A nanobody against ribosomal protein uL29

The starting design was a 118-residue nanobody modelled against large ribosomal subunit protein uL29 from Actinomycetota. It lay along the target's C-terminal helix, using all three CDRs and part of its framework, and reached across to a patch near the N-terminus.

Target sequence: MATKVTTTASDLDTASIVERLAEEKDRLFKLRLQNATGTLENTAGLRSARKEIARYETELRAREIEAAEALAQEQEEKA

Starting binder: QVQLQESGGGLVQAGGSLRLSCAGSGRSLGGYRTAWFRQAPGKEREFVSSIRAVSLSTVYRDSVKGRFTIARDNAANAVYLQMNSLKPEDTAVYYCAAVDLDTKRKYWGQGTQVTVSS

Modelled complex:
Amino acid sequence: MATKVTTTASDLDTASIVERLAEEKDRLFKLRLQNATGTLENTAGLRSARKEIARYETELRAREIEAAEALAQEQEEKA
Amino acid sequence: QVQLQESGGGLVQAGGSLRLSCAGSGRSLGGYRTAWFRQAPGKEREFVSSIRAVSLSTVYRDSVKGRFTIARDNAANAVYLQMNSLKPEDTAVYYCAAVDLDTKRKYWGQGTQVTVSS
């Protein structure tokens, strides 16, 4: 197994992740169209695009969890 | 770094409605989880509602569910809290808060007073 995937979503700012997520969704759409019309020569792109989308969405959710935890520390919940 | 300013507070009779606004300046709120908190005199500040930065999904304190609605308007760079069916126990200073999804830094507005009379 090679080392970690070369693109590390956690190193990108949120604006960059949102932009790249939109690009990968567009790429996946185009690949699906090619596959449906029988013109797709390299099917590995479908898996690659889905994998990248999942990575970006997972990172965004992780950031939201951390942000929610930061706000929860402002509540009146006693330890 | 974002600056937050609340507005829309005031005096309203029980059963009435009020809409609070939180204007963001300096940065787009699109990178921030935003929330409303409130603090009544002599009480600790409490969570009211929040909205995610990207997905815009919402969370509400149980006691305000079905009465309050949080929404974000990206074009106006603002977050709103529509408060319906107001009760005297909703009386408090309402604060807007934002958390930067990248830095986790927290930003607060100055607050707006809401007073619900019976």
């Amino acid at each position: 197994m090679a080392t970690k995937v070369t693109t590390t979503a956690s190193d990108l700012d949120t604006a960059s992740i949102v932009e790249r997520l939109a690009e990968e969704k567009d790429r996946l759409f185009k690949l699906r169209l090619q596959n449906a019309t029988g013109t797709l020569e390299n099917t590995a792109g479908l898996r690659s695009a889905r994998k990248e989308i999942a990575r970006y969405e997972t990172e965004l959710r992780a950031r939201e969890i951390e942000a929610a935890e930061a706000l929860a520390q402002e509540q009146e919940e006693k330890a | 770094q974002v600056q937050l300013q609340e507005s829309g507070g005031g005096l309203v009779q029980a059963g009435g409605s009020l809409r609070l606004s939180c204007a963001g300046s300096g940065r787009s709120l699109g990178g921030y989880r935003t929330a409303w908190f409130r603090q009544a005199p002599g009480k600790e500040r409490e969570f009211v509602s929040s909205i995610r930065a990207v997905s815009l999904s919402t969370v509400y304190r149980d006691s305000v569910k079905g009465r309050f609605t949080i929404a974000r308007d990206n074009a106006a760079n603002a977050v709103y809290l529509q408060m319906n069916s107001l009760k005297p126990e909703d009386t408090a200073v309402y604060y807007c808060a934002a958390v930067d999804l990248d830095t986790k830094r927290k930003y607060w507005g100055q607050g707006t007073q809401v007073t619900v009379s019976s």

Numbering runs sequentially along each chain and follows no antibody scheme. At one end, binder Asp102 hydrogen-bonded to target Thr14 and formed a salt bridge with target Arg63, while binder Leu101 rested on target Arg63 and Glu64. In the middle, binder Arg33 paired with target Glu64, and binder Val99 covered target Ala67 and Leu71. Further along, binder Lys104 paired with target Glu66, binder Arg45 and Lys106 shared target Glu74, and binder Phe37 lay against target Leu71 and Gln75.

All structures, and all verdicts on whether binding rose, fell or held, were computed rather than measured. Each mutant was built on the running best, initially the starting design.

1. With L101Y and D102K, the binder was predicted to be far looser than the running best. The model could not place it reliably, so its new contacts were unknown. Lysine put a positive charge where binder Asp102 had paired with target Arg63, a plausible penalty, although the bulkier tyrosine next door may also have contributed.

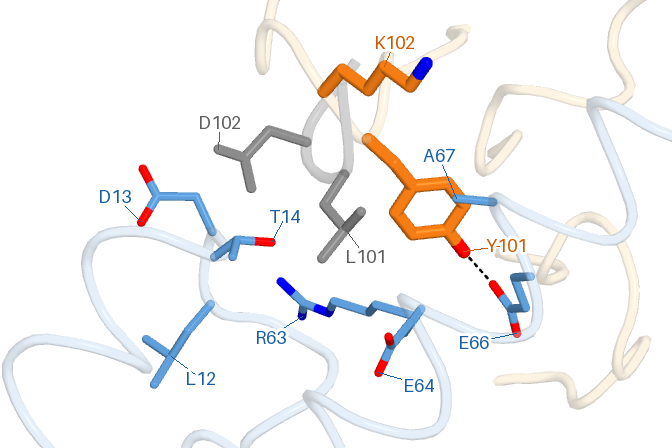
L101Y and D102K, with old side chains in gray, new ones in orange, and target residues including Thr14, Arg63 and Glu64 in blue. The close-ups each come from a single predicted structure, whose polar contacts are dashed; the text follows the consensus of the predictions, so the two can differ.

2. In the modelled complex, R33G, R52F and L101Y together were strongly affinity-reducing. All three original side chains had met target Glu64, and glycine left nothing to cover target Ala67 and Ala68. No dependable binding geometry emerged, and the loss could not be assigned to one substitution.

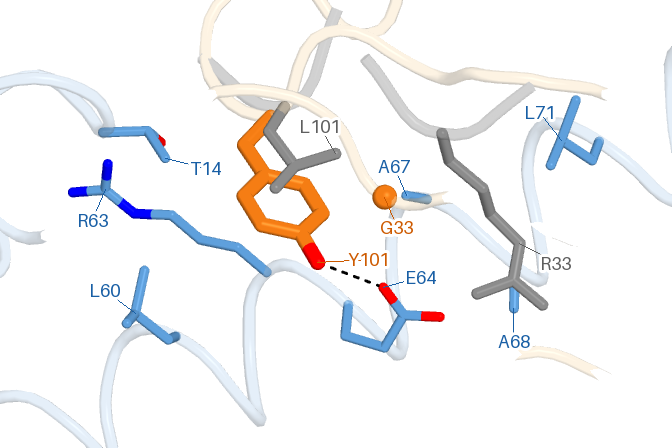
L101Y and R33G beside target Arg63, Glu64, Ala67 and Ala68.

3. D102G and K106S produced much looser predicted binding than the running best. The mutant's placement was uncertain, but it lacked the charges that had paired with target Arg63 and Glu74, at opposite ends of the site. Glycine also had no side chain to hydrogen-bond with target Thr14, which probably added to the cost.

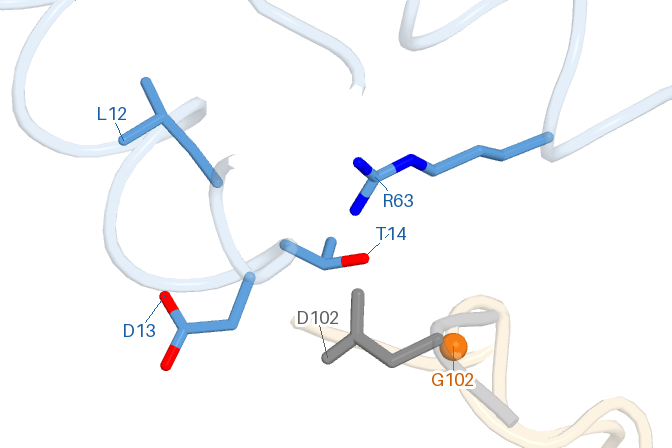
D102G beside target Asp13, Thr14 and Arg63.

4. Given A98G and V99A, the mutant was expected to surpass the running best in binding. Binder Ala99 still covered target Ala67 and Leu71, and binder Gly98 grazed that leucine, where alanine had made no steady contact. Binder Phe37 lost its contact with the same leucine. Smaller residues may have let CDR3 settle more comfortably against the helix, though the contacts did not clearly explain the gain. Both substitutions were carried forward.

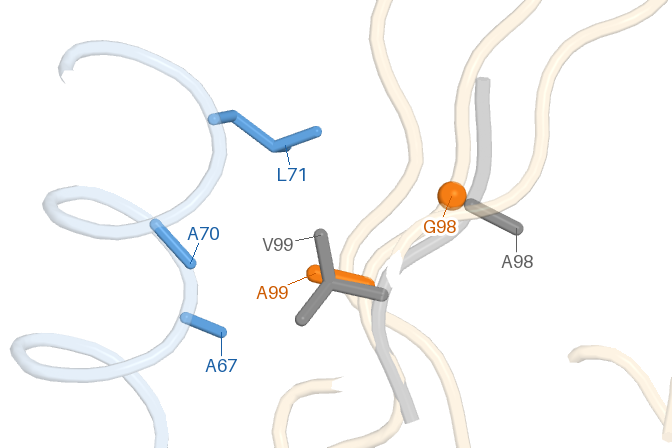
V99A and A98G beside target Ala67, Ala70 and Leu71.

5. With R33F, R52N and L101T, the binder was computed to be far looser than the running best. Binder Phe33 kept the arginine's packing without its salt bridge, and binder Asn52 and Ser55 gained hydrogen bonds to target Glu64. Binder Thr101 hydrogen-bonded to target Thr14 but gave up the leucine's packing against target Arg63 and Glu64. The new polar contacts apparently did not repay what was lost.

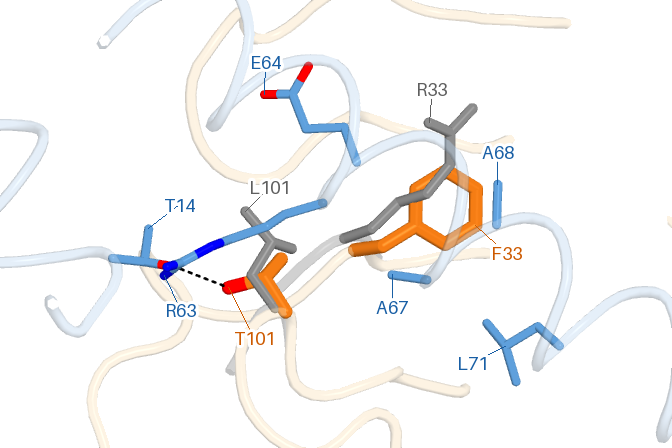
R33F and L101T among target Thr14, Arg63, Glu64 and Ala67.

6. G98P with D102P was predicted to be a severely affinity-reducing change. There was no trustworthy model of the complex. Proline removed the carboxylate that had engaged target Thr14 and Arg63, and two backbone-restricting residues may also have distorted CDR3.

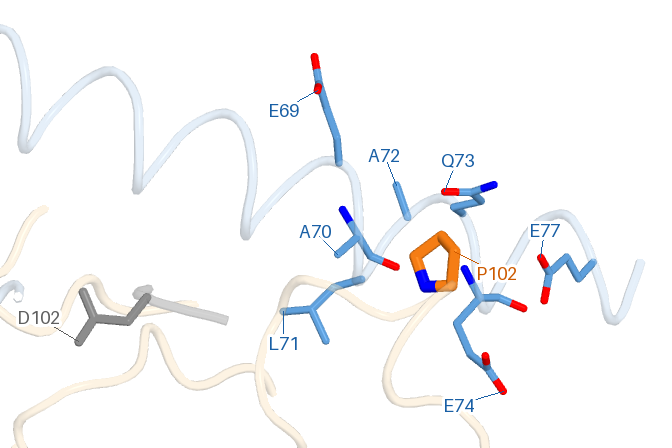
D102P, with the mutant laid onto the earlier design's pose and target Ala70, Leu71 and Glu74 among the residues drawn.

7. R33E, A97F and L101V gave much weaker computed binding than the running best. The binder found no convincing position on the target. Glutamate might have been repelled by target Glu64, phenylalanine might have crowded target Leu71, and valine had less reach than leucine, but these effects could not be separated.

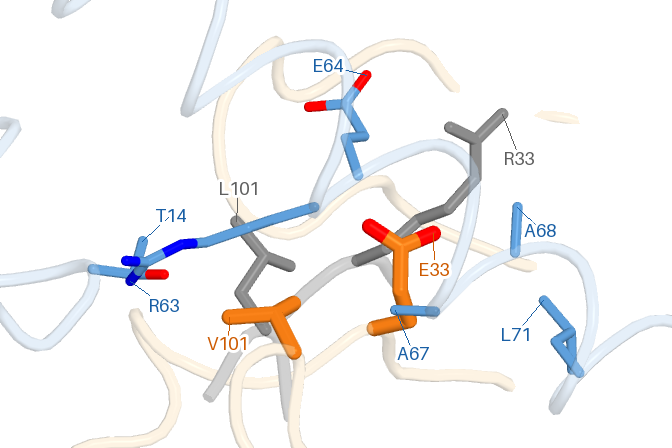
R33E and L101V beside target Arg63, Glu64 and Ala67.

8. Given L101A and D102F, the mutant was expected to fall far short of the running best. Its contacts could not be established. The original pair had supplied both packing and polar bonds around target Thr14 and Arg63, and a methyl group beside a nonpolar ring was probably a poor replacement.

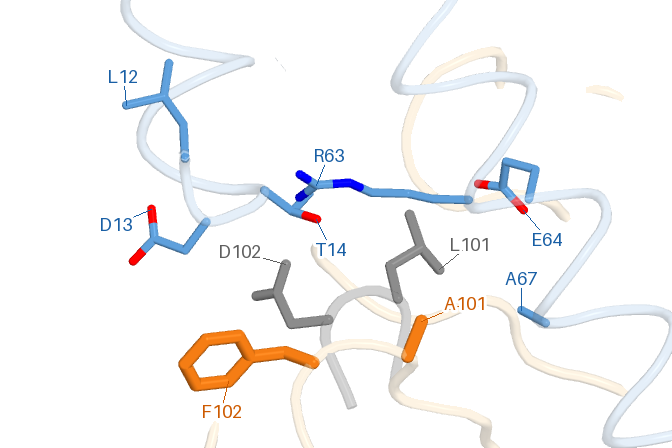
D102F and L101A, with the mutant laid onto the earlier design's pose, near target Thr14, Arg63 and Glu64.

9. With R33F, D102K and K106F, the prediction was a far looser binder, and its orientation was unresolved. The substitutions removed the salt-bridge partners of target Glu64, Arg63 and Glu74, respectively. As in the first mutant, a lysine facing target Arg63 was one plausible culprit.

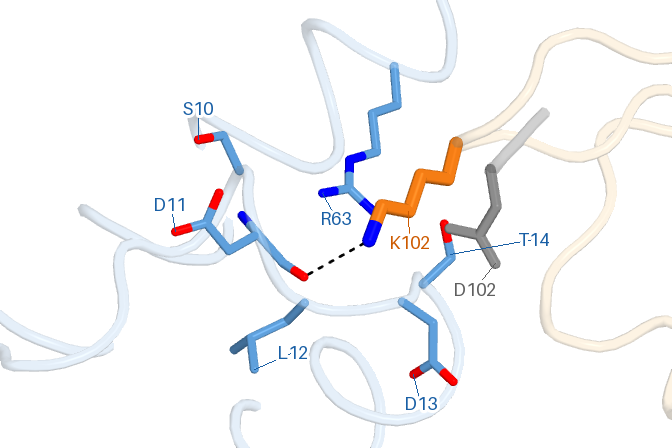
D102K beside target Asp11, Asp13, Thr14 and Arg63.

10. R33A, A35V and V54L together sharply reduced modelled affinity. Alanine lacked the reach with which binder Arg33 had spanned target Glu64 to Leu71, while the other substitutions added bulk near target Leu71, Val18 and Leu60. Without a reliable structure, the cause remained open.

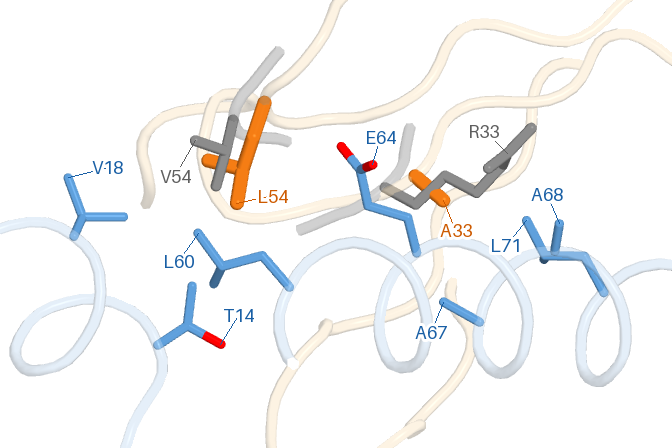
V54L and R33A among target Val18, Leu60, Glu64 and Leu71.

11. G31F, R33H and V54I produced tighter predicted binding than the running best. Binder Phe31 lay on target Thr14 and Ala15, where glycine had made no lasting contact. Binder His33 gave up the salt bridge to target Glu64 but still covered target Ala67, Ala68 and Leu71. Binder Ile54 left target Val18, stayed on target Leu60, and joined binder Ser55 in hydrogen-bonding to target Glu64, taking over from binder Ala53. The salt bridge thus seemed dispensable in this setting. All three substitutions were kept.

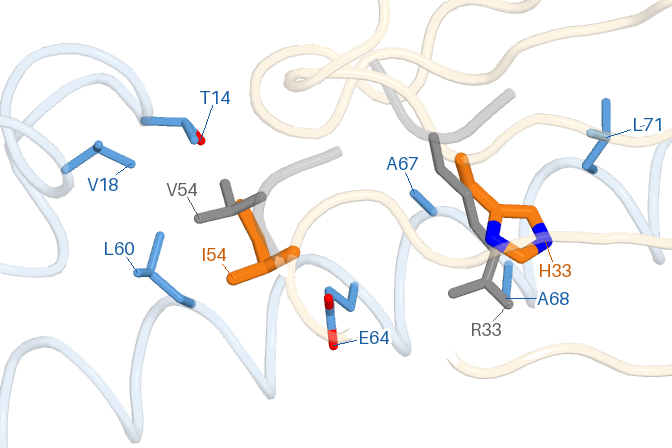
R33H and V54I beside target Leu60, Glu64, Ala67 and Ala68.

12. Given H33F, I54Y and L101T, the mutant was expected to bind far less well than the running best. Binder Phe33 matched the histidine's contacts, but binder Tyr54 traded target Glu64 for target Val18. Binder Thr101 hydrogen-bonded to target Thr14 while losing target Glu64 and Ala67. Uncovering that glutamate from two positions may have been the problem.

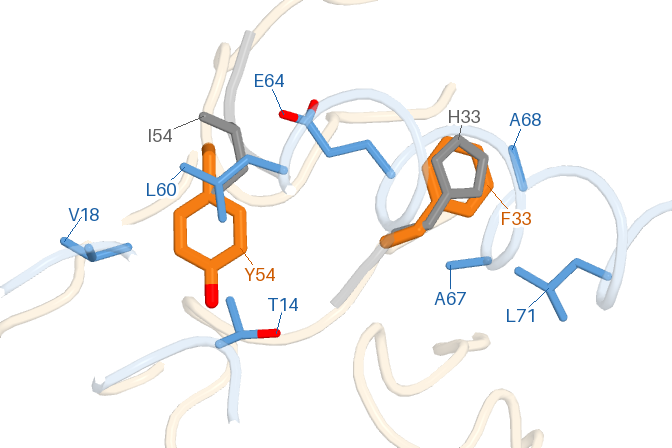
I54Y and H33F among target Val18, Leu60, Glu64 and Ala68.

13. With S55T and L101P, the binder was modelled as far looser than the running best. Binder Thr55 preserved the serine's hydrogen bonds to target Glu64. Binder Pro101, however, touched only target Thr14, whereas leucine had covered target Arg63, Glu64 and Ala67. That made proline the likelier cause, though it was not tested alone.

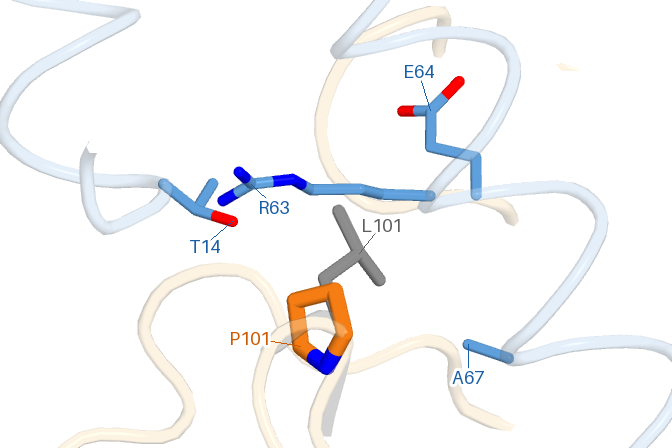
L101P beside target Thr14, Arg63, Glu64 and Ala67.

14. H33E, L101F and D102N were, by prediction, strongly affinity-reducing. Binder Glu33 brought a negative charge close to target Glu64. Binder Asn102 kept the hydrogen bonds to target Thr14 but reduced the salt bridge with target Arg63 to a hydrogen bond. Since binder Phe101 still covered target Arg63 and Glu64, poorer charge matching was a reasonable explanation.

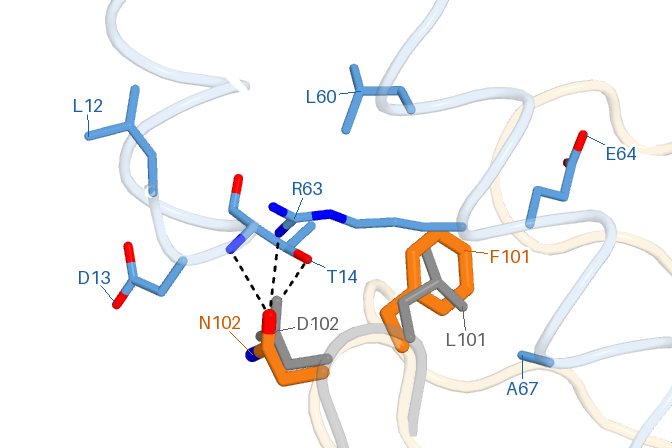
D102N and L101F beside target Asp13, Thr14, Arg63 and Glu64.

15. F31L, R52F and K106A gave tighter computed binding than the running best. Binder Leu31 held the same patch as phenylalanine, and binder Phe52 extended its position's packing from target Glu64 to Ala68, whose small side chain can leave room for a ring. Binder Ala106 surrendered the salt bridge to target Glu74, which gained a hydrogen bond from binder Trp108. Better nonpolar packing may have outweighed the lost charge pair. All three substitutions were carried forward.

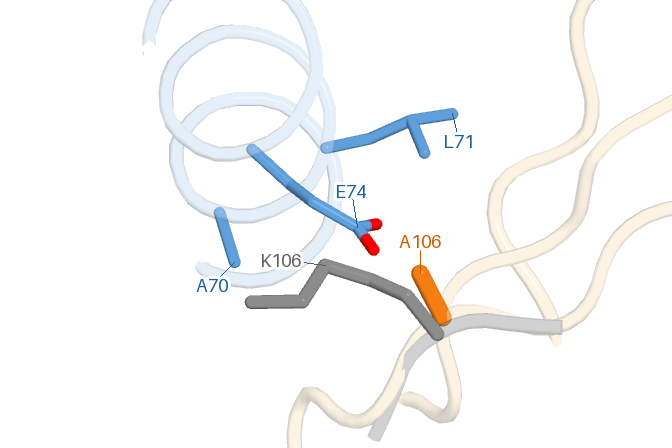
K106A beside target Ala70, Leu71 and Glu74.

16. Given I54S and A106Y, the mutant was expected to fall short of the running best. Binder Ser54 retained target Leu60 and the backbone hydrogen bond to target Glu64 but no longer packed against that glutamate. Binder Tyr106 added contact with target Leu71 and Glu74, and CDR2 gained hydrogen bonds. Those additions evidently did not suffice, perhaps because isoleucine's nonpolar bulk mattered more.

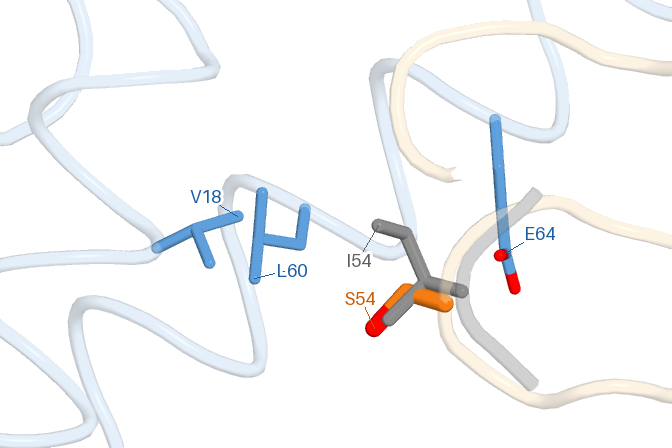
I54S beside target Val18, Leu60 and Glu64.

17. With L31I and A53T, the binder was predicted to be looser than the running best. Binder Ile31 kept the leucine's contacts, and binder Thr53 and His33 gained hydrogen bonds to target Glu64. Meanwhile binder Ile54 lost its own bond to that glutamate, binder His33 left target Ala67, and binder Phe52 left target Ala68. The new bonds seemed to come at the expense of packing along the helix.

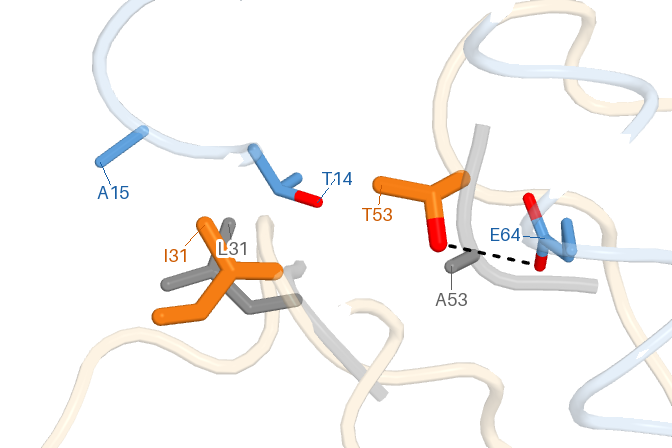
L31I and A53T beside target Thr14, Ala15 and Glu64.

18. A53S, S55R and L101P together greatly reduced predicted affinity. Binder Ser53 made no persistent contact, and binder Arg55 exchanged the serine's hydrogen bonds to target Glu64 for a position near the like-charged target Arg61. Binder Pro101 again reached only target Thr14. Repulsion and lost packing probably both contributed.

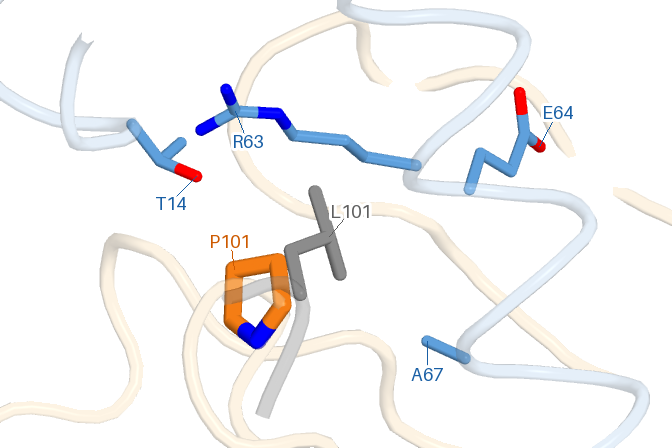
L101P among target Thr14, Arg63, Glu64 and Ala67.

The best design overall was mutant 15, which differed from the start by G31L, R33H, R52F, V54I, A98G, V99A and K106A. It was predicted to bind far better than the starting design, with a confidently modelled interface.

Final binder: QVQLQESGGGLVQAGGSLRLSCAGSGRSLGLYHTAWFRQAPGKEREFVSSIFAISLSTVYRDSVKGRFTIARDNAANAVYLQMNSLKPEDTAVYYCAGADLDTKRAYWGQGTQVTVSS

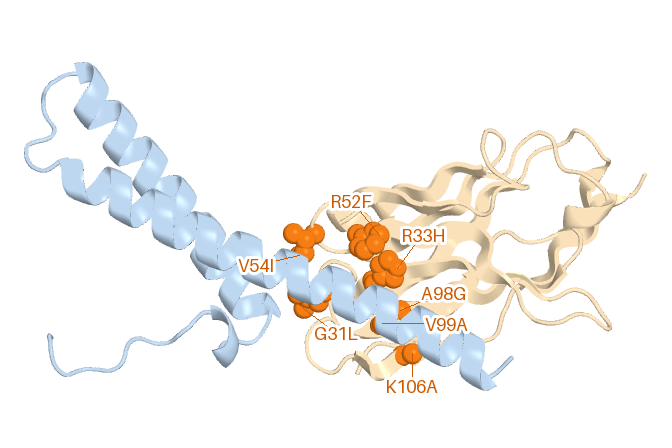
The final complex, with the target in pale blue, the binder in pale orange, and side chains that differ from the start as orange spheres.

For this target, the predictions favored an anchor of two neighbouring binder residues: Asp102, offering a small acidic side chain to target Thr14 and Arg63, and Leu101, covering target Thr14, Arg63, Glu64 and Ala67. Every mutant that replaced either fared far worse, although each carried more than one substitution. Binder Ile54 and Ser55 surrounded target Glu64 with nonpolar packing and uncharged hydrogen-bonding groups.

Along the target's Ala67, Ala68 and Leu71 face, the favored binder had rings at His33 and Phe52 and small residues at 97 to 99 and 106. A nonpolar side chain at binder position 31 covered target Thr14 and Ala15. Binder Phe37, Arg45, Lys104 and Trp108 completed the interface but were never varied.

The predictions argued against like charges beside target Arg61, Arg63 or Glu64, prolines at the CDR3 positions tried, and extra hydrogen bonds gained at the cost of packing. They tolerated losing the salt bridges to target Glu64 and Glu74 in designs that kept the CDR3 anchor and added nonpolar contact.